# Substitutions in a minibinder against Mini-ribonuclease 3

The target is Mini-ribonuclease 3 from Tissierellia.

Target sequence: MITDEVYQMDVLNLAFLGDAVYELLVREMISTKNTRVNELHKEAIHFVSANSQCADLDVIWEDLDEREQTIVKRARNKRLHAPKHTKPQVYTLATGFEALFGALYLSGEKERIAGLFEKIKENKYGNNR

Starting binder sequence: NEEEKEALKIFYAAFAEIVLVLIIETAYLLNNDDDMSEDERIEAEYYFEEKVDKFEYLLEKIEELN

All structures and effects described here come from computation, not from experiment.

## p.Leu22Phe + p.Glu43Met + p.Lys51Met + p.Tyr57Met

Predicted binding is far weaker than for the starting design, which remains the parent. The variant has no reliable pose, so only the old contacts can guide us. Binder Lys51 forms salt bridges with target Asp19 and Glu23, and binder Glu43 hydrogen-bonds to target His46. Methionine can replace neither interaction, a plausible cost, although any of the four substitutions could contribute.

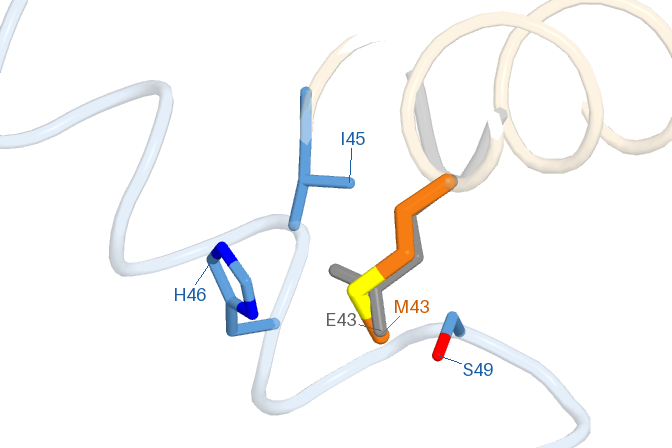
The p.Glu43Met substitution beside target Ile45, His46 and Ser49, with the old side chain gray, the new one orange and target residues blue. Here and below, any dashes link polar atoms that lie close in one sampled model; the text goes by what most predictions agree on, which may be fewer bonds.

## p.Glu40Asp + p.Glu50His + p.Lys51Leu + p.Tyr57Ile

This variant has weaker predicted binding and is set aside. Again the model cannot place it with confidence. Replacing binder Glu50 should relieve repulsion from target Asp19 and Glu98, but leucine at 51 removes the positive charge that pairs with this acidic patch, which may outweigh any relief.

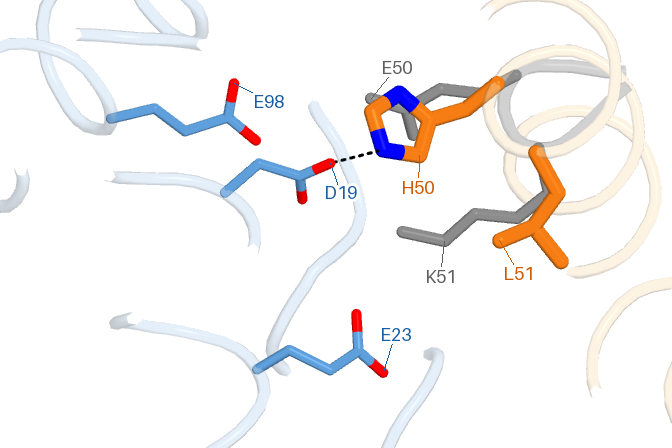
The p.Glu50His and p.Lys51Leu substitutions with target Asp19, Glu23 and Glu98.

## p.Tyr46Glu

Predicted binding is stronger, and this variant becomes the parent. Tyr46, on the binder's second helix, lies against target His85 and hydrogen-bonds to its backbone. Glutamate keeps both interactions, adds packing on target Pro83 and hydrogen-bonds to Thr86. A flexible side chain ending in hydrogen-bond acceptors seems to fit this loop better than a ring. Binder Ile42 and Lys54 also gain packing, on target His85 and Phe16 respectively.

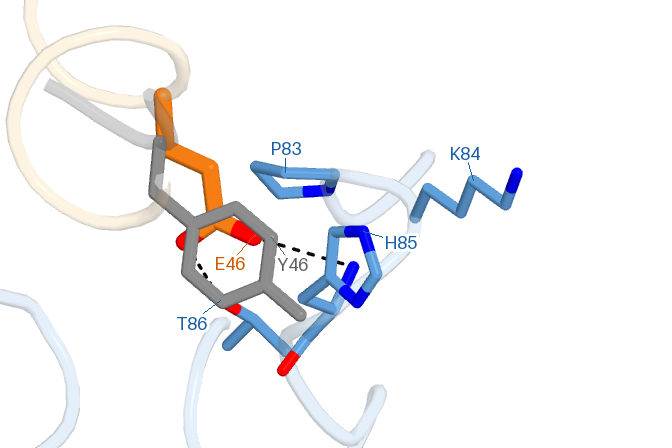
The p.Tyr46Glu substitution with target Pro83, Lys84, His85 and Thr86.

## p.Leu22Glu + p.Leu29Met

The pair makes predicted binding much weaker and is dropped. No trustworthy pose emerges. Both positions are on the binder's first helix, where Leu22 grazes target Glu23, Arg27 and His41, and Leu29 rests on target Lys42. A carboxylate at 22 might be repelled by Glu23, but its effect cannot be separated from that of the methionine.

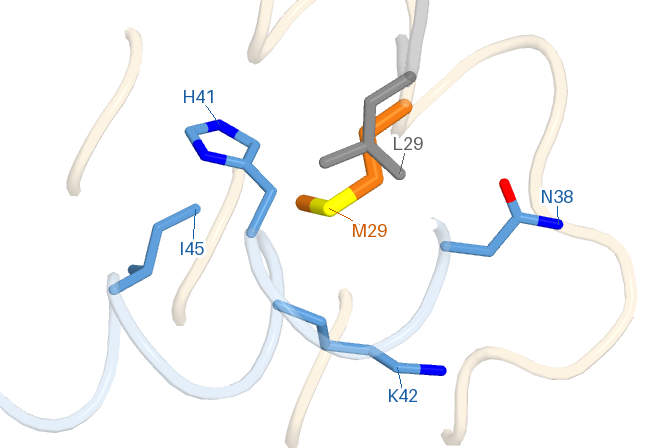
The p.Leu29Met substitution with target Asn38, His41, Lys42 and Ile45.

## p.Leu22Gln + p.Glu46Gln

Here too predicted binding is far weaker, so the parent stays. The pose is too uncertain to interpret. Glutamine removes the charge from binder position 46 at the target's His85 loop and makes position 22 polar. Aromatic, acidic and neutral polar replacements of Leu22 have now all accompanied large losses, hinting that this lightly contacting leucine matters, though it is never changed alone.

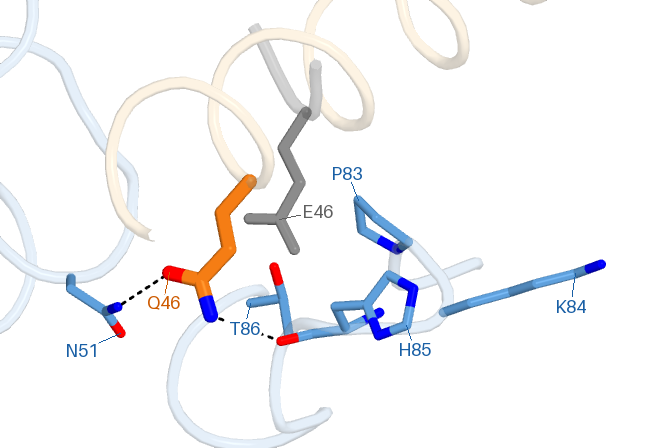
The p.Glu46Gln substitution with target Asn51, Pro83, Lys84, His85 and Thr86.

## p.Tyr47Val

Valine gives weaker predicted binding, and Tyr47 is retained. From the binder's second helix, the tyrosine packs against target Glu23, His41, Ile45 and Val48 and hydrogen-bonds to Glu23. Valine keeps Ile45 and Val48 and touches Ser49, but cannot reach Glu23 or His41. Binder Thr26 also loses its hydrogen bond to target His41, and binder Glu46 loosens its hold on the loop. New first-helix contacts, including a salt bridge from binder Glu25 to target Arg27, apparently do not compensate.

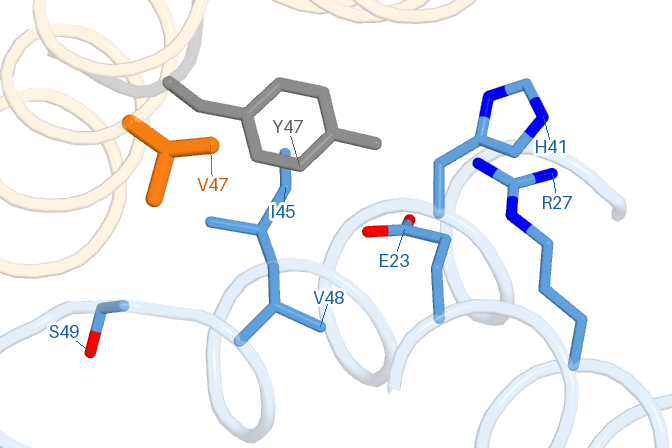
The p.Tyr47Val substitution with target Glu23, Arg27, His41, Ile45, Val48 and Ser49.

## p.Glu25Met + p.Lys54Ala

Together these strengthen predicted binding, and both pass into the new parent. Binder Met25 packs on target His41 as the glutamate did, and binder Tyr28 gains contact with target Asn38. Ala54 barely reaches target Phe16, giving up the lysine's packing on Phe16 and Asp19 and its salt bridge to Glu98. That bridge is evidently dispensable, but the contacts do not explain the gain.

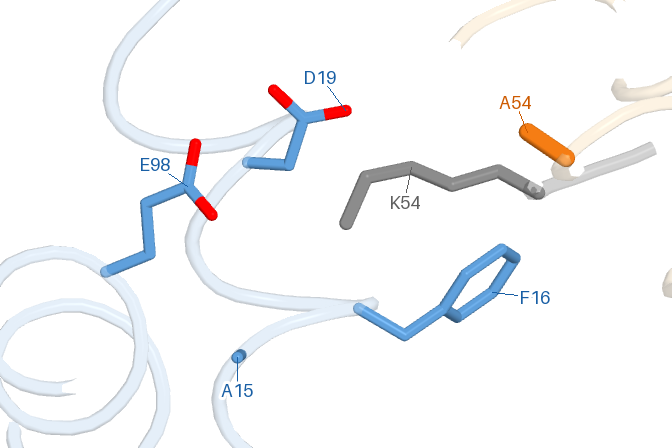
The p.Lys54Ala substitution with target Ala15, Phe16, Asp19 and Glu98.

## p.Thr26His + p.Leu29Met + p.Glu46Val + p.Tyr57Asp

Predicted binding becomes far weaker, and none of these is kept. The model finds no convincing arrangement for the complex. In the parent, binder Thr26 and Glu46 hydrogen-bond to target His41 and Thr86 respectively, and binder Tyr57 packs on target Phe16. Histidine may crowd the first site, valine has no polar group for the second, and aspartate is a poor partner for an aromatic face.

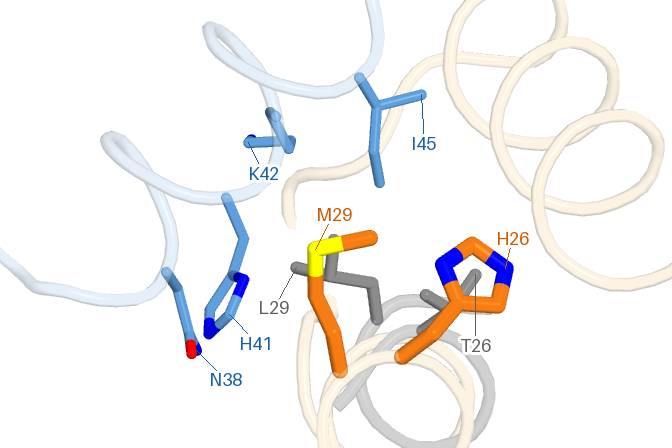
The p.Leu29Met and p.Thr26His substitutions with target Asn38, His41, Lys42 and Ile45.

## p.Glu50Arg + p.Leu58Ser

Predicted binding is essentially unchanged, and the parent stands. Binder Glu50 only skims target Pro83 and Tyr91, whereas arginine packs on Tyr91, hydrogen-bonds to Gln53 and the Val48 backbone, and forms a salt bridge with Glu98. Binder Ser58 still touches target Phe16, as the leucine did. The arginine looks well matched, and the contacts leave the lack of improvement unexplained.

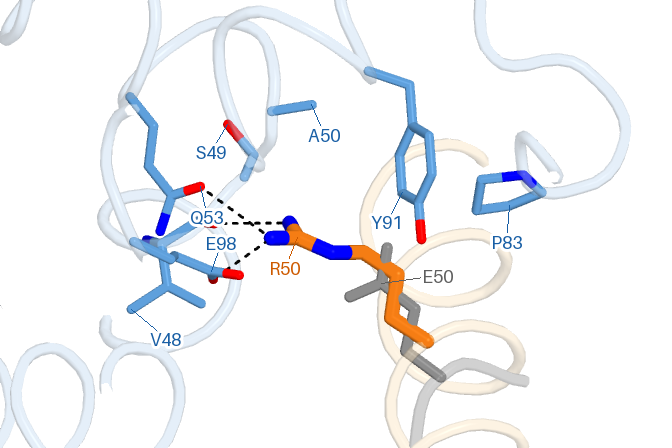
The p.Glu50Arg substitution with target Val48, Ser49, Ala50, Gln53, Pro83, Tyr91 and Glu98.

## p.Tyr57Met

On its own, this makes no appreciable difference to predicted binding and is not adopted. Methionine packs on target Phe16 just as the binder's tyrosine does, suggesting that nonpolar surface is enough here and the ring is optional.

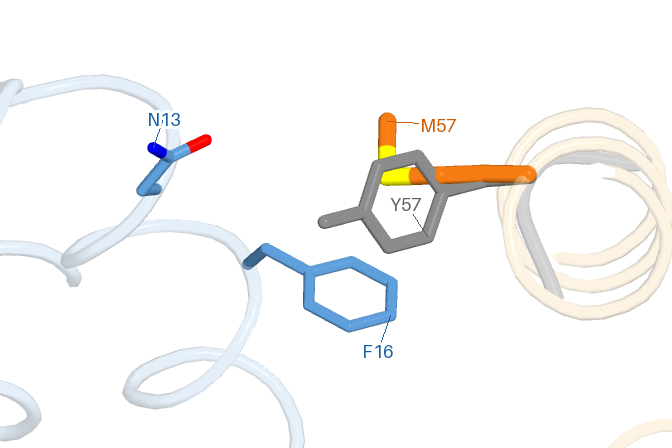
The p.Tyr57Met substitution with target Asn13 and Phe16.

## p.Asp33Tyr + p.Glu40Leu + p.Glu43Gln + p.Glu46Val

The variant is discarded, with much weaker predicted binding. Asp33, in the loop between the binder's helices, has a salt bridge to target Lys42; tyrosine merely packs there, as does the new Leu40. Binder Gln43 loses the hydrogen bond to target His46, and Val46 loses the one to Thr86. Trading these polar interactions for packing probably costs more than is gained by ending the repulsion between Asp33 and target Glu39.

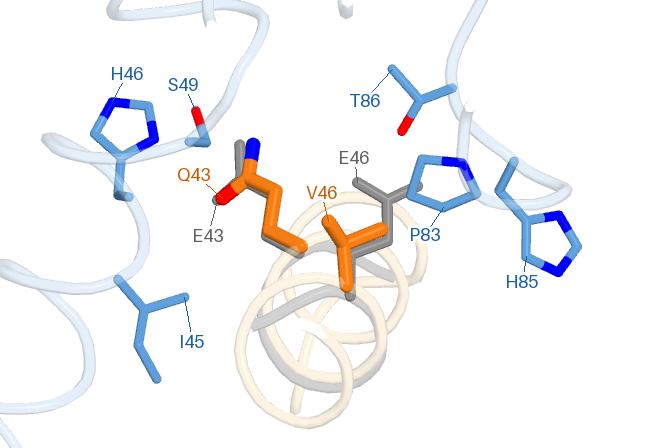
The p.Glu43Gln and p.Glu46Val substitutions with target Ile45, His46, Ser49, Pro83, His85 and Thr86.

## p.Glu43Ile + p.Glu46Gln

With these two, predicted binding is weaker, and the parent keeps its glutamates. Binder Gln46 preserves the contacts with target Pro83 and Thr86. Binder Ile43 packs on target Ile45 but gives up Ser49 and the hydrogen bond to His46. Position 43 is thus the more visible suspect, although the lost charge at 46 may also count.

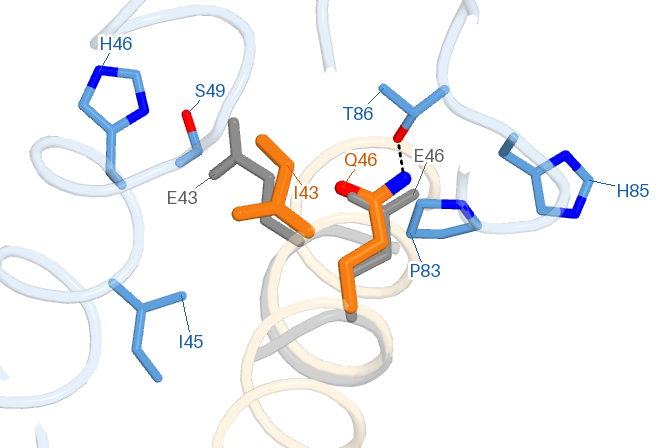
The p.Glu46Gln and p.Glu43Ile substitutions with target Ile45, His46, Ser49, Pro83, His85 and Thr86.

## p.Met25Asp + p.Tyr28Lys

Predicted binding stays about level, and neither substitution is carried forward. Binder Asp25 still packs on target His41, while Lys28 lets go of target Asn38 and binder Tyr47 loses a hydrogen bond to target Arg27. This stretch of the first helix appears tolerant of charge.

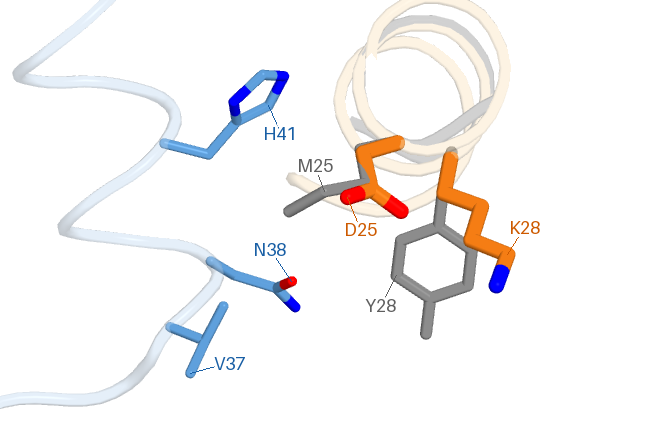
The p.Met25Asp and p.Tyr28Lys substitutions with target Val37, Asn38 and His41.

## p.Glu40Gln + p.Glu50Arg + p.Tyr57Met + p.Leu58Ser

This combination has stronger predicted binding and takes over as parent. Binder Arg50 again engages target Val48, Gln53, Tyr91 and Glu98. Met57 now reaches target Asn13 as well as Phe16, Ser58 stays on Phe16, and Gln40 makes no lasting contact. Binder Glu46 adds packing and a backbone hydrogen bond at target Ala50. Three of these substitutions were neutral in earlier variants, so the gain may come from combining them or from removing the charge at 40.

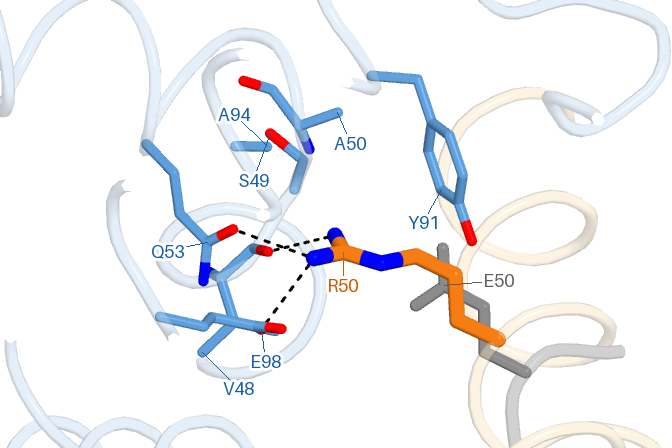
The p.Glu50Arg substitution with target Val48, Ser49, Ala50, Gln53, Tyr91, Ala94 and Glu98.

## p.Glu45Arg

The charge reversal leaves predicted binding much the same and is not kept. Binder Glu45 only brushes target His85, and arginine finds no stable partner, as might be expected at the rim of an interface.

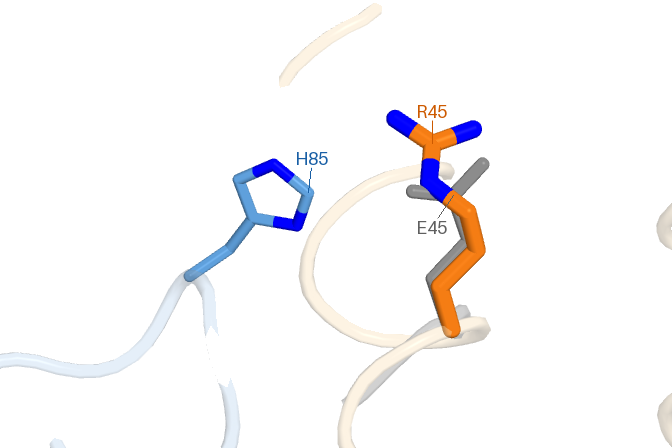
The p.Glu45Arg substitution with target His85.

## p.Phe15Met + p.Asp53Arg

Stronger predicted binding makes this the next parent. On the binder's first helix, Met15 keeps the phenylalanine's packing on target Phe16 but loses Ala20. Binder Asp53 barely meets target Tyr91, and Arg53 has no persistent contact. These contacts offer no explanation; a more adaptable side chain at 15 or a less negative binder might help.

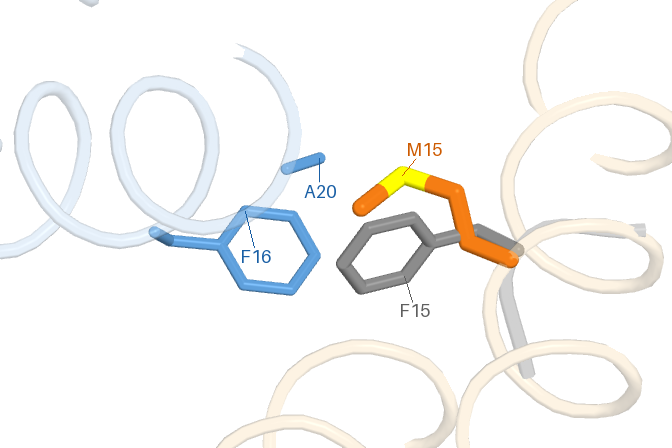
The p.Phe15Met substitution with target Phe16 and Ala20.

## p.Ile10Glu

No real change in predicted binding follows, and the parent keeps Ile10. Neither side chain at this first-helix position makes steady contact with the target, which fits the result.

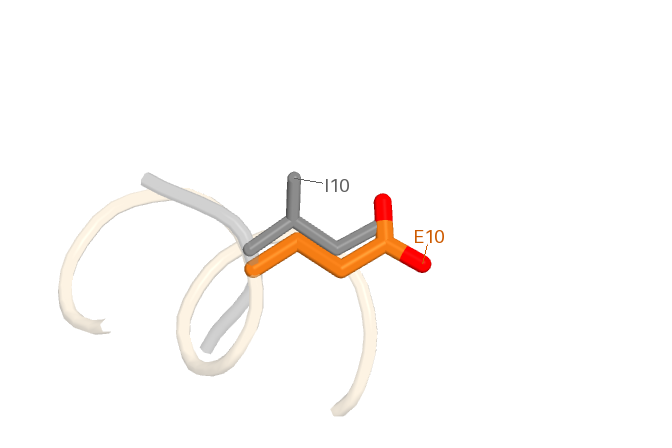
The p.Ile10Glu substitution, with no target residue near enough to be drawn.

## p.Phe11Lys + p.Leu29Phe + p.Glu46Gly + p.Tyr47Phe

Predicted binding is far weaker, and the parent is retained. Binder Gly46 gives up target Ala50, Pro83 and Thr86, and glycine may also destabilize the helix. Phe47 keeps the tyrosine's packing but lacks the hydroxyl that bonds to target Glu23 and Arg27. Binder Phe29 loses target Lys42, and Lys11 loses a faint contact with target Leu17. The missing hydrogen bonds are a likely cause, though no substitution is isolated.

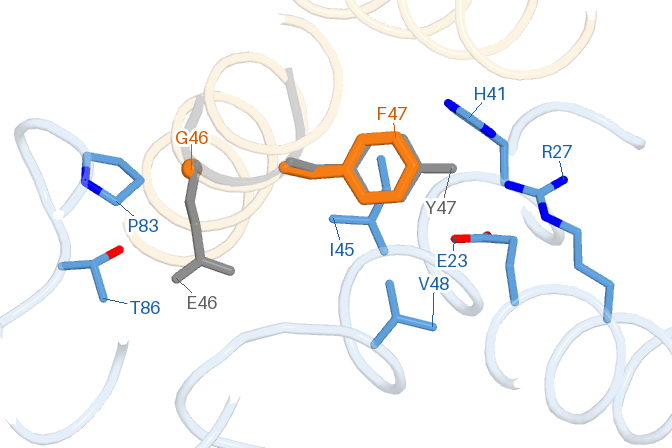
The p.Tyr47Phe and p.Glu46Gly substitutions with target Glu23, Arg27, His41, Ile45, Val48, Pro83 and Thr86.

## The final design and what the target favors

The best design carries p.Phe15Met + p.Glu25Met + p.Glu40Gln + p.Tyr46Glu + p.Glu50Arg + p.Asp53Arg + p.Lys54Ala + p.Tyr57Met + p.Leu58Ser. Its predicted binding is far stronger than that of the starting design, and its interface is modelled with confidence.

Final binder sequence: NEEEKEALKIFYAAMAEIVLVLIIMTAYLLNNDDDMSEDQRIEAEEYFERKVRAFEMSLEKIEELN

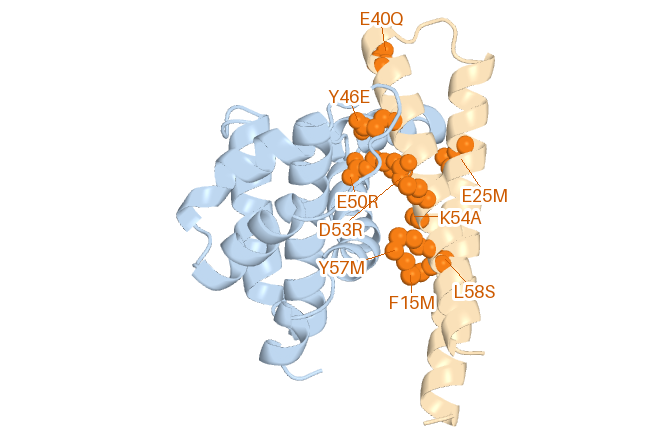
The final complex, with the target pale blue, the binder pale orange and side chains that differ from the start as orange spheres.

The predictions favor an interface centered on the binder's second helix. The clearest evidence, from single substitutions, is for glutamate at 46, bonding to target Thr86 and the Ala50 backbone, and tyrosine at 47, covering target His41, Ile45 and Val48 while bonding to Glu23 and Arg27. Combined variants support Glu43 against target His46 and Lys51 against target Asp19 and Glu23. Arg50 complements target Glu98, but accompanies a gain only in a wider combination.

On the first helix and connecting loop, the predictions favor keeping Leu22 against target Glu23, Thr26 bonded to His41, and Leu29 and Asp33 against Lys42. Target Phe16 accepts varied packing partners, including binder Tyr12, Met15, Met57 and Ser58. Binder positions 10, 25, 28 and 45 appear permissive.

The changes to avoid are shrinking Tyr47 and, on evidence from combined variants only, replacing Leu22 or exchanging the charged side chains at 33, 43, 46 and 51 for uncharged ones.